# Editing a nanobody against DivK

DivK is a bacterial response regulator involved in polar differentiation. The site considered here spans an exposed strand and the helices on either side, with a mix of hydrophobic, polar and charged residues.

The target sequence: MAMPARILLVEHNPYNLELLSTLLEKEGYLTLGVTTLEAFDQALANAPIIHLALVDIDGFDRGIWLRCEALHARGIPLLVIAPGTSLAGRGESYRYGARGVLIKPLVTREVVTAIASLLEGSA

The starting nanobody: EVQLLESGGGLVQAGDSLRLSCAASGRTESINIIGWFRQAPGKEREFVAAISLYRKRKYYADSVKGRFTISRDNAKNTVYLQMNSLKPEDTAIYYCAATGIFPDEFESAQSLYNYWGQGTQVTVSS

Computed backbone of the complex, before any changes:
């Protein structure tokens, strides 16, 4: 079997990060998690190959979008998680290269399906 | 910015024990994992052990399992490496390293660590 895809998880709240990590690992993915923009930069500079990034913009300042641009420049598919009231966040997500946007509150099946779809489309 | 300072190295005989300390200072709230790597003369730096500060998980290289124990003191931002049953093969400079990344299976990959101490020498004579 080929090596599992590696998902970068960007999530300000470490409890939510662990929940997403557990979910995706159960689905057979490798995960790398970050809770700060500094750790995000470290992951982009030093991590093994990242096949997709799941970025929850909630809790980060505008610097999150510079990192989304860096993902796009590297050809890493970007899936953004945004607050349910943030229509502007949806528009900015696509401007900065997102391939999709998930609106909170998240449904497990929707997250897994969106990731699988984007990984299949980039293969 | 995070600073790491190792201490506790020294010269011991085979079979002895040592305890290394790694004191972290600065923006320590951004750190998830603190680990130990070692480099013997003429060899590549290799992973020894790591501890996840949020998950309370511990990771060990196969060569040290059962002999080394990693632990932490949250109040002092300090991580310890208790090294028991030391062998001459354990002779190396031991480096403390830290990362804010939450790896699942790559905690042993030195490329994920961006903060490094200066190292402390451990010498185990036969």
């Amino acid at each position: 079997m080929a090596m599992p895809a590696r998902i970068l998880l960007v999530e300000h709240n470490p409890y939510n990060l662990e929940l997403l990590s557990t979910l995706l690992e159960k689905e057979g993915y490798l995960t790398l998690g970050v809770t700060t923009l500094e750790a995000f930069d470290q992951a982009l500079a030093n991590a093994p190959i990242i096949h997709l990034a799941l970025v929850d913009i909630d809790g980060f300042d505008r610097g999150i979008w510079l990192r989304c641009e860096a993902l796009h420049a590297r050809g890493i598919p970007l899936l953004v998680i945004a607050p349910g009231t943030s229509l502007a966040g949806r528009g900015e997500s696509y401007r900065y290269g997102a391939r999709g946007v998930l609106i909170k509150p998240l449904v497990t099946r929707e997250v897994v399906t969106a990731i699988a779809s984007l990984l299949e489309g980039s293969a | 910015e995070v600073q790491l300072l190792e201490s506790g190295g020294g010269l011991v005989q085979a079979g002895d024990s040592l305890r290394l300390s790694c004191a972290a200072s600065g923006r320590t709230e951004s750190i998830n994992i603190i680990g130990w790597f070692r480099q013997a003369p003429g060899k590549e730096r290799e992973f020894v052990a790591a501890i996840s500060l949020y998950r309370k998980r511990k990771y060990y290289a196969d060569s040290v399992k059962g002999r080394f124990t990693i632990s932490r003191d949250n109040a002092k931002n300090t991580v310890y490496l208790q090294m028991n049953s030391l062998k001459p093969e354990d002779t190396a400079i031991y480096y403390c390293a830290a990362t804010g990344i939450f790896p699942d299976e790559f905690e042993s990959a030195q490329s994920l660590y961006n903060y490094w101490g200066q190292g402390t020498q451990v010498t185990v004579s036969s």

Nothing here was tested at the bench: both the structures and the effects on binding are computed. Residues are numbered sequentially along each chain, without an antibody numbering scheme.

In the starting model, the nanobody's CDR3 loop lies against the target strand around Gly33, while CDR2 meets the helix carrying target Pro14, Glu18 and Ser21. Each candidate is made from the best design so far and compared with it.

## 1. What does F102S do?

F102S reduces predicted binding. In CDR3, Phe102 rests against target Leu17, Gly33 and Thr35, and its backbone hydrogen-bonds to that of Gly33. Serine keeps the contact with Gly33 but loses the others, and binder Arg55 trades its salt bridge to target Glu18 for a hydrogen bond to target Thr31. Serine is probably too short to cover this surface.

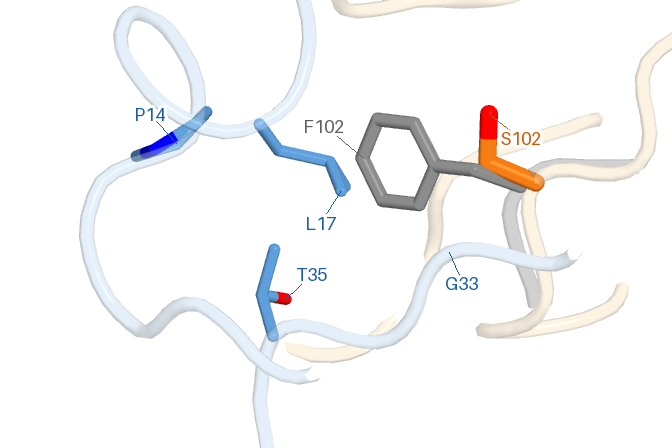
F102S, with the old side chain in gray, the new one in orange, and target Pro14, Leu17, Gly33 and Thr35 in blue. Only one of the repeated predictions is pictured each time, with dashes for its possible hydrogen bonds; a bond that most other predictions lack is treated as absent in the text.

## 2. How do Y54M, R55H and P103L fare together?

This candidate scores far below the starting design. Originally, binder Tyr54 leans on target Pro14, binder Arg55 bonds with target Glu18 and Ser21, and binder Pro103 grazes the strand. The edited nanobody cannot be placed reliably on DivK, and no single edit can be blamed.

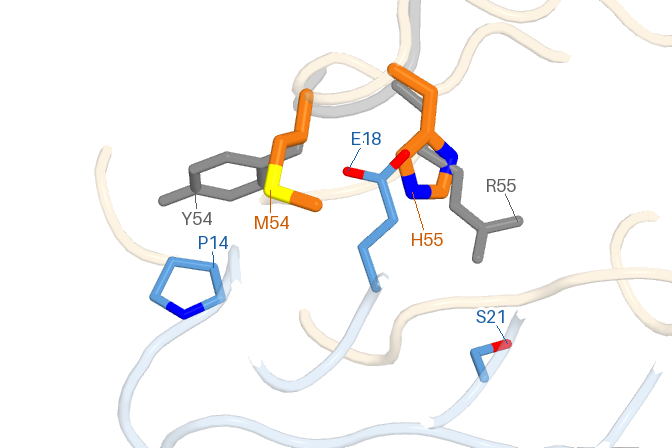
R55H and Y54M beside target Pro14, Glu18 and Ser21.

## 3. What about G100E, F102I and L112R?

These CDR3 edits are predicted to be very damaging. They put charges where Gly100 skimmed target Gly33 and Ala39 and where Leu112 met target Ala47, and they remove the ring at binder position 102. Crowding or poorly accommodated charge could be responsible, but there is no dependable pose to check.

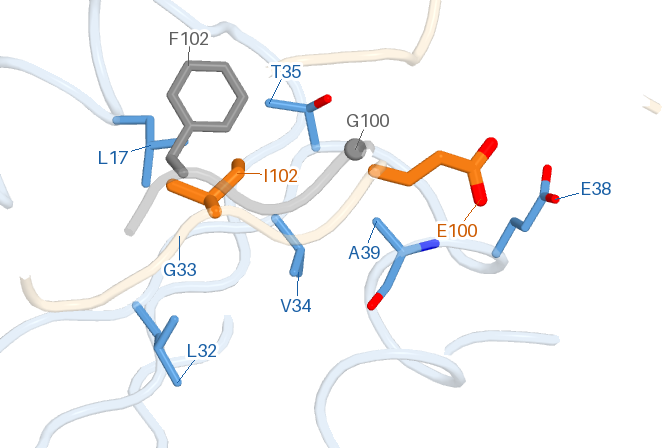
F102I and G100E laid onto the earlier design's pose, near target Leu17, Gly33, Thr35 and Ala39.

## 4. Does R27Y change anything?

With R27Y, the modelled interaction gets weaker. Arg27 in CDR1 has no lasting contact with DivK, and the tyrosine only brushes target Glu38. The contacts do not explain the loss.

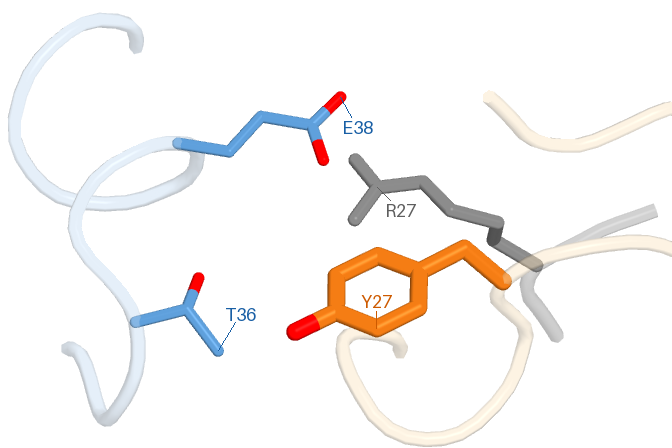
R27Y with target Thr36 and Glu38.

## 5. What happens with R55K, I101V and F102G?

Predicted binding is sharply reduced. Each edit shortens an interface side chain: binder Arg55 by target Glu18, binder Ile101 against target Leu32, Gln42 and Ala43, and binder Phe102 over target Gly33. Lost packing is a plausible cause, although the new binding geometry is uncertain and the edits cannot be separated.

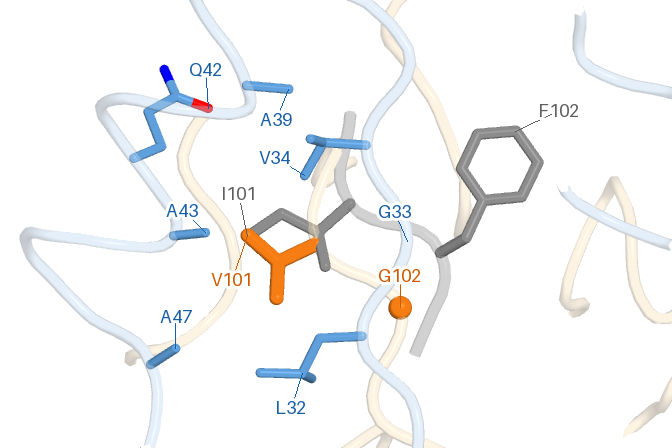
I101V and F102G among target Leu32, Gly33, Gln42 and Ala43.

## 6. How does I101R compare?

I101R comes out far behind in the prediction, so the starting design still stands. The isoleucine sits in a largely nonpolar patch around target Leu32 and Ala43, and this edit alone leaves the complex without a trustworthy pose. The patch probably cannot accommodate a long, charged side chain.

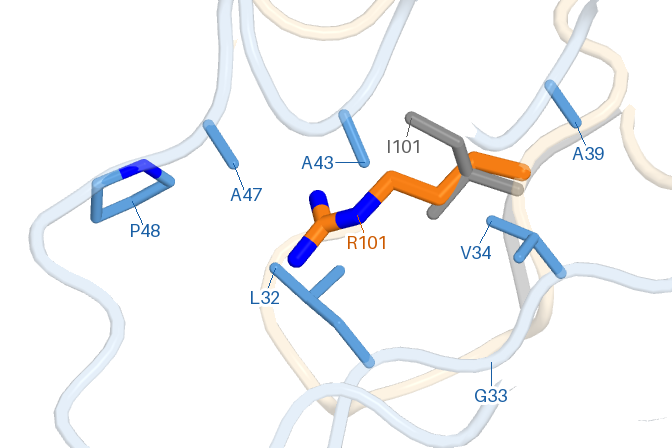
I101R laid onto the earlier design's pose, near target Leu32, Val34, Ala39 and Ala43.

## 7. What does D104S do?

D104S improves predicted binding and is carried forward. Asp104 in CDR3 hardly reaches target Glu25 and Thr31. Serine settles against both, hydrogen-bonding to the backbone of Thr31 through its own backbone and its hydroxyl. Removing a negative charge beside Glu25 may let the loop approach, while the small polar side chain seems to suit the strand's edge.

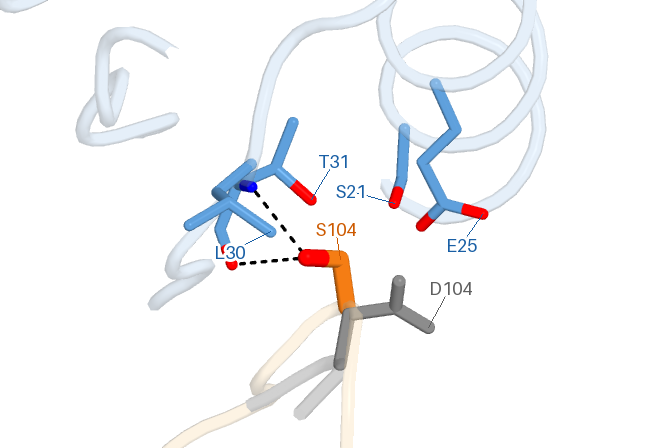
D104S beside target Ser21, Glu25, Leu30 and Thr31.

## 8. How does S104N fare?

S104N scores below the best design so far. Asparagine keeps the backbone pairing with target Thr31 and adds a hydrogen bond to target Glu25, but loses the side-chain bond to the Thr31 backbone. That suggests the placement of serine's hydroxyl matters beyond its lack of charge.

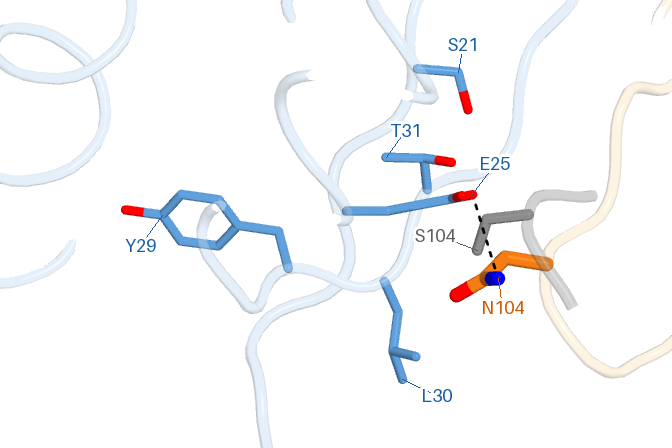
S104N with target Glu25, Tyr29, Leu30 and Thr31.

## 9. What comes of N32L, K58T and F102R?

The modelled interaction gets much stronger, and all three edits are kept. Binder Arg102 gives up phenylalanine's packing against target Pro14, Leu17 and Thr35 but preserves the backbone bond to Gly33. It now forms salt bridges with target Glu18 and Glu25, lies against Ser21 and hydrogen-bonds to Thr31.

In CDR1, the new Leu32 reaches target Thr35, where asparagine made no stable contact. Position 58 in CDR2 stays off the target. Matching arginine to the acidic helix face looks like the main gain, but this candidate does not isolate it.

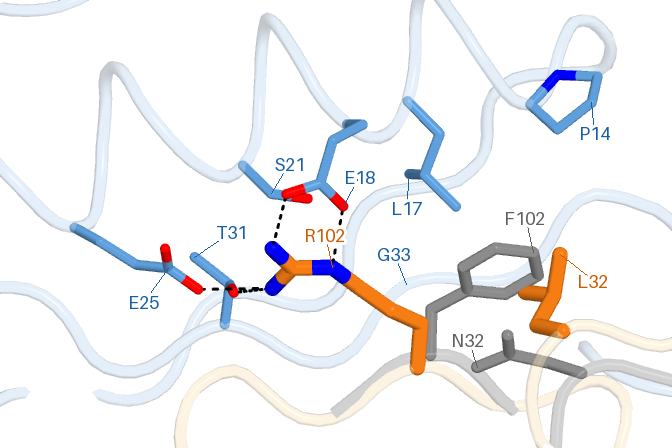
F102R and N32L with target Glu18, Ser21, Glu25, Thr31 and Gly33.

## 10. What is the effect of P103Y?

P103Y is predicted to be damaging. In this CDR3 position, proline and tyrosine alike make only glancing contact with target Thr31 and Leu32. Elsewhere, binder Ile101 shifts from target Leu32 to Val34, and binder Arg55 loses a salt bridge to target Glu25. These shifts offer no clear explanation; proline may help hold the loop's shape.

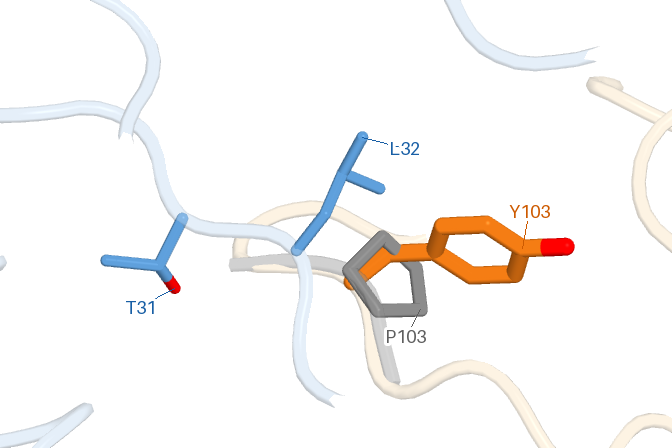
P103Y next to target Thr31 and Leu32.

## 11. How do R55K, R102Y and S104G compare?

They fall far behind in the prediction. Binder Tyr102 still touches the helix but cannot form salt bridges with target Glu18 and Glu25. Binder Gly104 loses the hydrogen bonds to target Thr31, and binder Lys55 contacts target Glu18 and Leu19 without bridging to Glu25. A new salt bridge from binder Arg57 to target Glu25 apparently does not offset the combined losses.

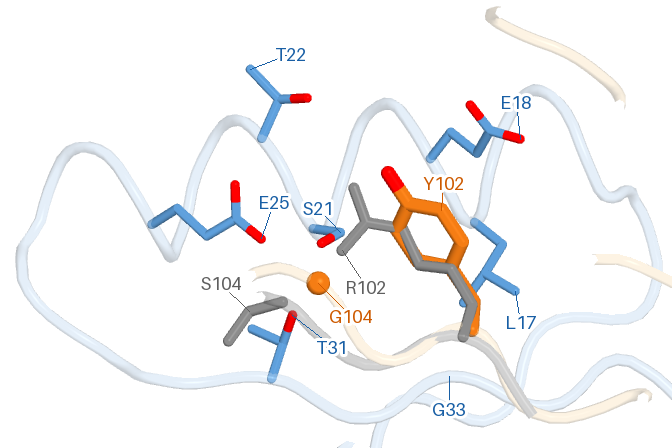
R102Y and S104G near target Glu18, Ser21, Glu25 and Thr31.

## 12. What about Y54K?

Predicted binding is reduced with Y54K. The CDR2 tyrosine lies against target Pro14 and Tyr15, whereas lysine keeps only Pro14. Among other shifts, binder Leu32 leaves target Thr35. A broad aromatic ring probably covers this end of the helix better than a flexible, charged chain.

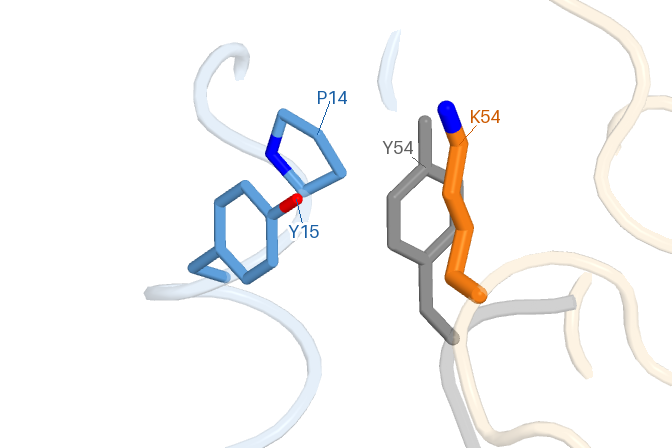
Y54K beside target Pro14 and Tyr15.

## 13. What happens with S104K?

S104K scores far below the best design so far. Lysine keeps the backbone pairing with target Thr31 and touches Glu25 and Leu30, yet forms no salt bridge with the glutamate. As with asparagine, the side-chain bond to the strand disappears, and the extra length may also be hard to fit.

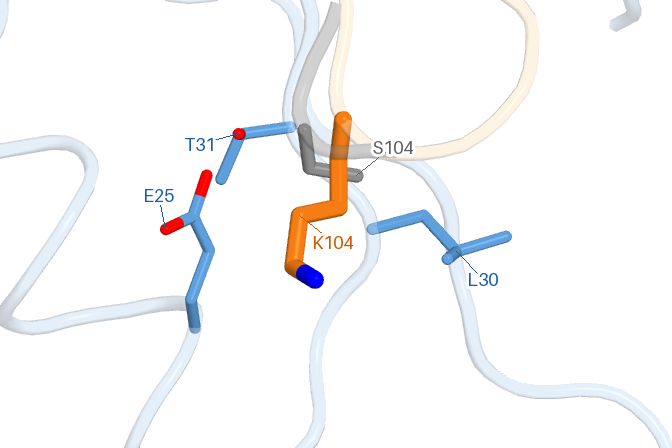
S104K with target Glu25, Leu30 and Thr31.

## 14. How does R102K fare?

R102K makes the modelled interaction weaker. Lysine retains the positive charge and the backbone bond to target Gly33, but loses the salt bridges to target Glu18 and Glu25 and the hydrogen bond to Thr31. Arginine's longer reach and broad guanidinium group seem necessary to engage these partners together.

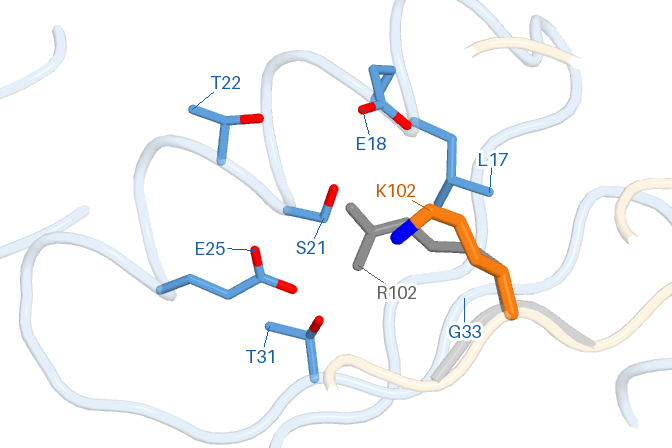
R102K among target Glu18, Ser21, Glu25, Thr31 and Gly33.

## 15. What is the effect of R55S?

R55S is predicted to be advantageous and is kept. This CDR2 position stays against target Glu18 but gives up its salt bridge to Glu25. New hydrogen bonds link binder Ser52 to target Glu18 and binder Ser104 to target Glu25, while those from binder Arg102 to target Thr31 and binder Asn114 to target Gln42 drop out. With Arg102 already serving both glutamates, a smaller neighbour may ease crowding and charge repulsion.

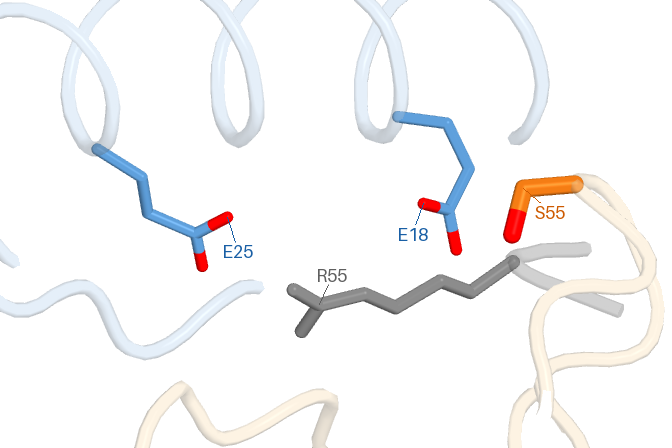
R55S beside target Glu18 and Glu25.

## What does DivK want from a binder?

The best design overall is candidate 15, which carries N32L, R55S, K58T, F102R and D104S. It comes out far ahead of the starting nanobody in the prediction, with a confidently modelled interface.

Its sequence: EVQLLESGGGLVQAGDSLRLSCAASGRTESILIIGWFRQAPGKEREFVAAISLYSKRTYYADSVKGRFTISRDNAKNTVYLQMNSLKPEDTAIYYCAATGIRPSEFESAQSLYNYWGQGTQVTVSS

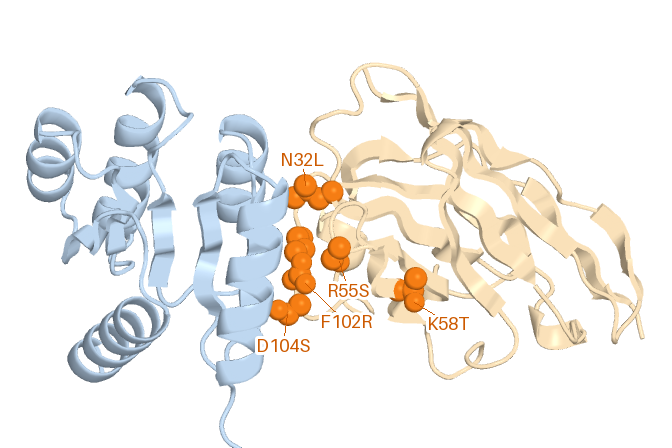
The whole final complex, with DivK in pale blue, the nanobody in pale orange and the side chains that differ from the start as orange spheres.

The predictions favor a CDR3 that pairs its backbone with target Thr31 and Gly33 and matches the chemistry on either side of that strand. At binder position 102 they favor arginine, spanning target Glu18 and Glu25. At 104 they favor serine, whose hydroxyl bonds to the strand, and at 101 a hydrophobic residue such as isoleucine, against target Val34, Gln42 and Ala43.

Around that core, the models prefer binder Pro103, an aromatic Tyr54 over target Pro14 and Tyr15, and a small serine at binder position 55 once Arg102 is present. Binder Leu32 and Leu112 add packing, and binder Glu105 forms a salt bridge with target Arg6, though none was tested alone.

The predictions argue against arginine at binder position 101, lysine at 54 and anything longer than serine at 104. They also suggest that positive charge near the acidic helix is not enough: lysine falls short at both 102 and 104, where it makes no salt bridge.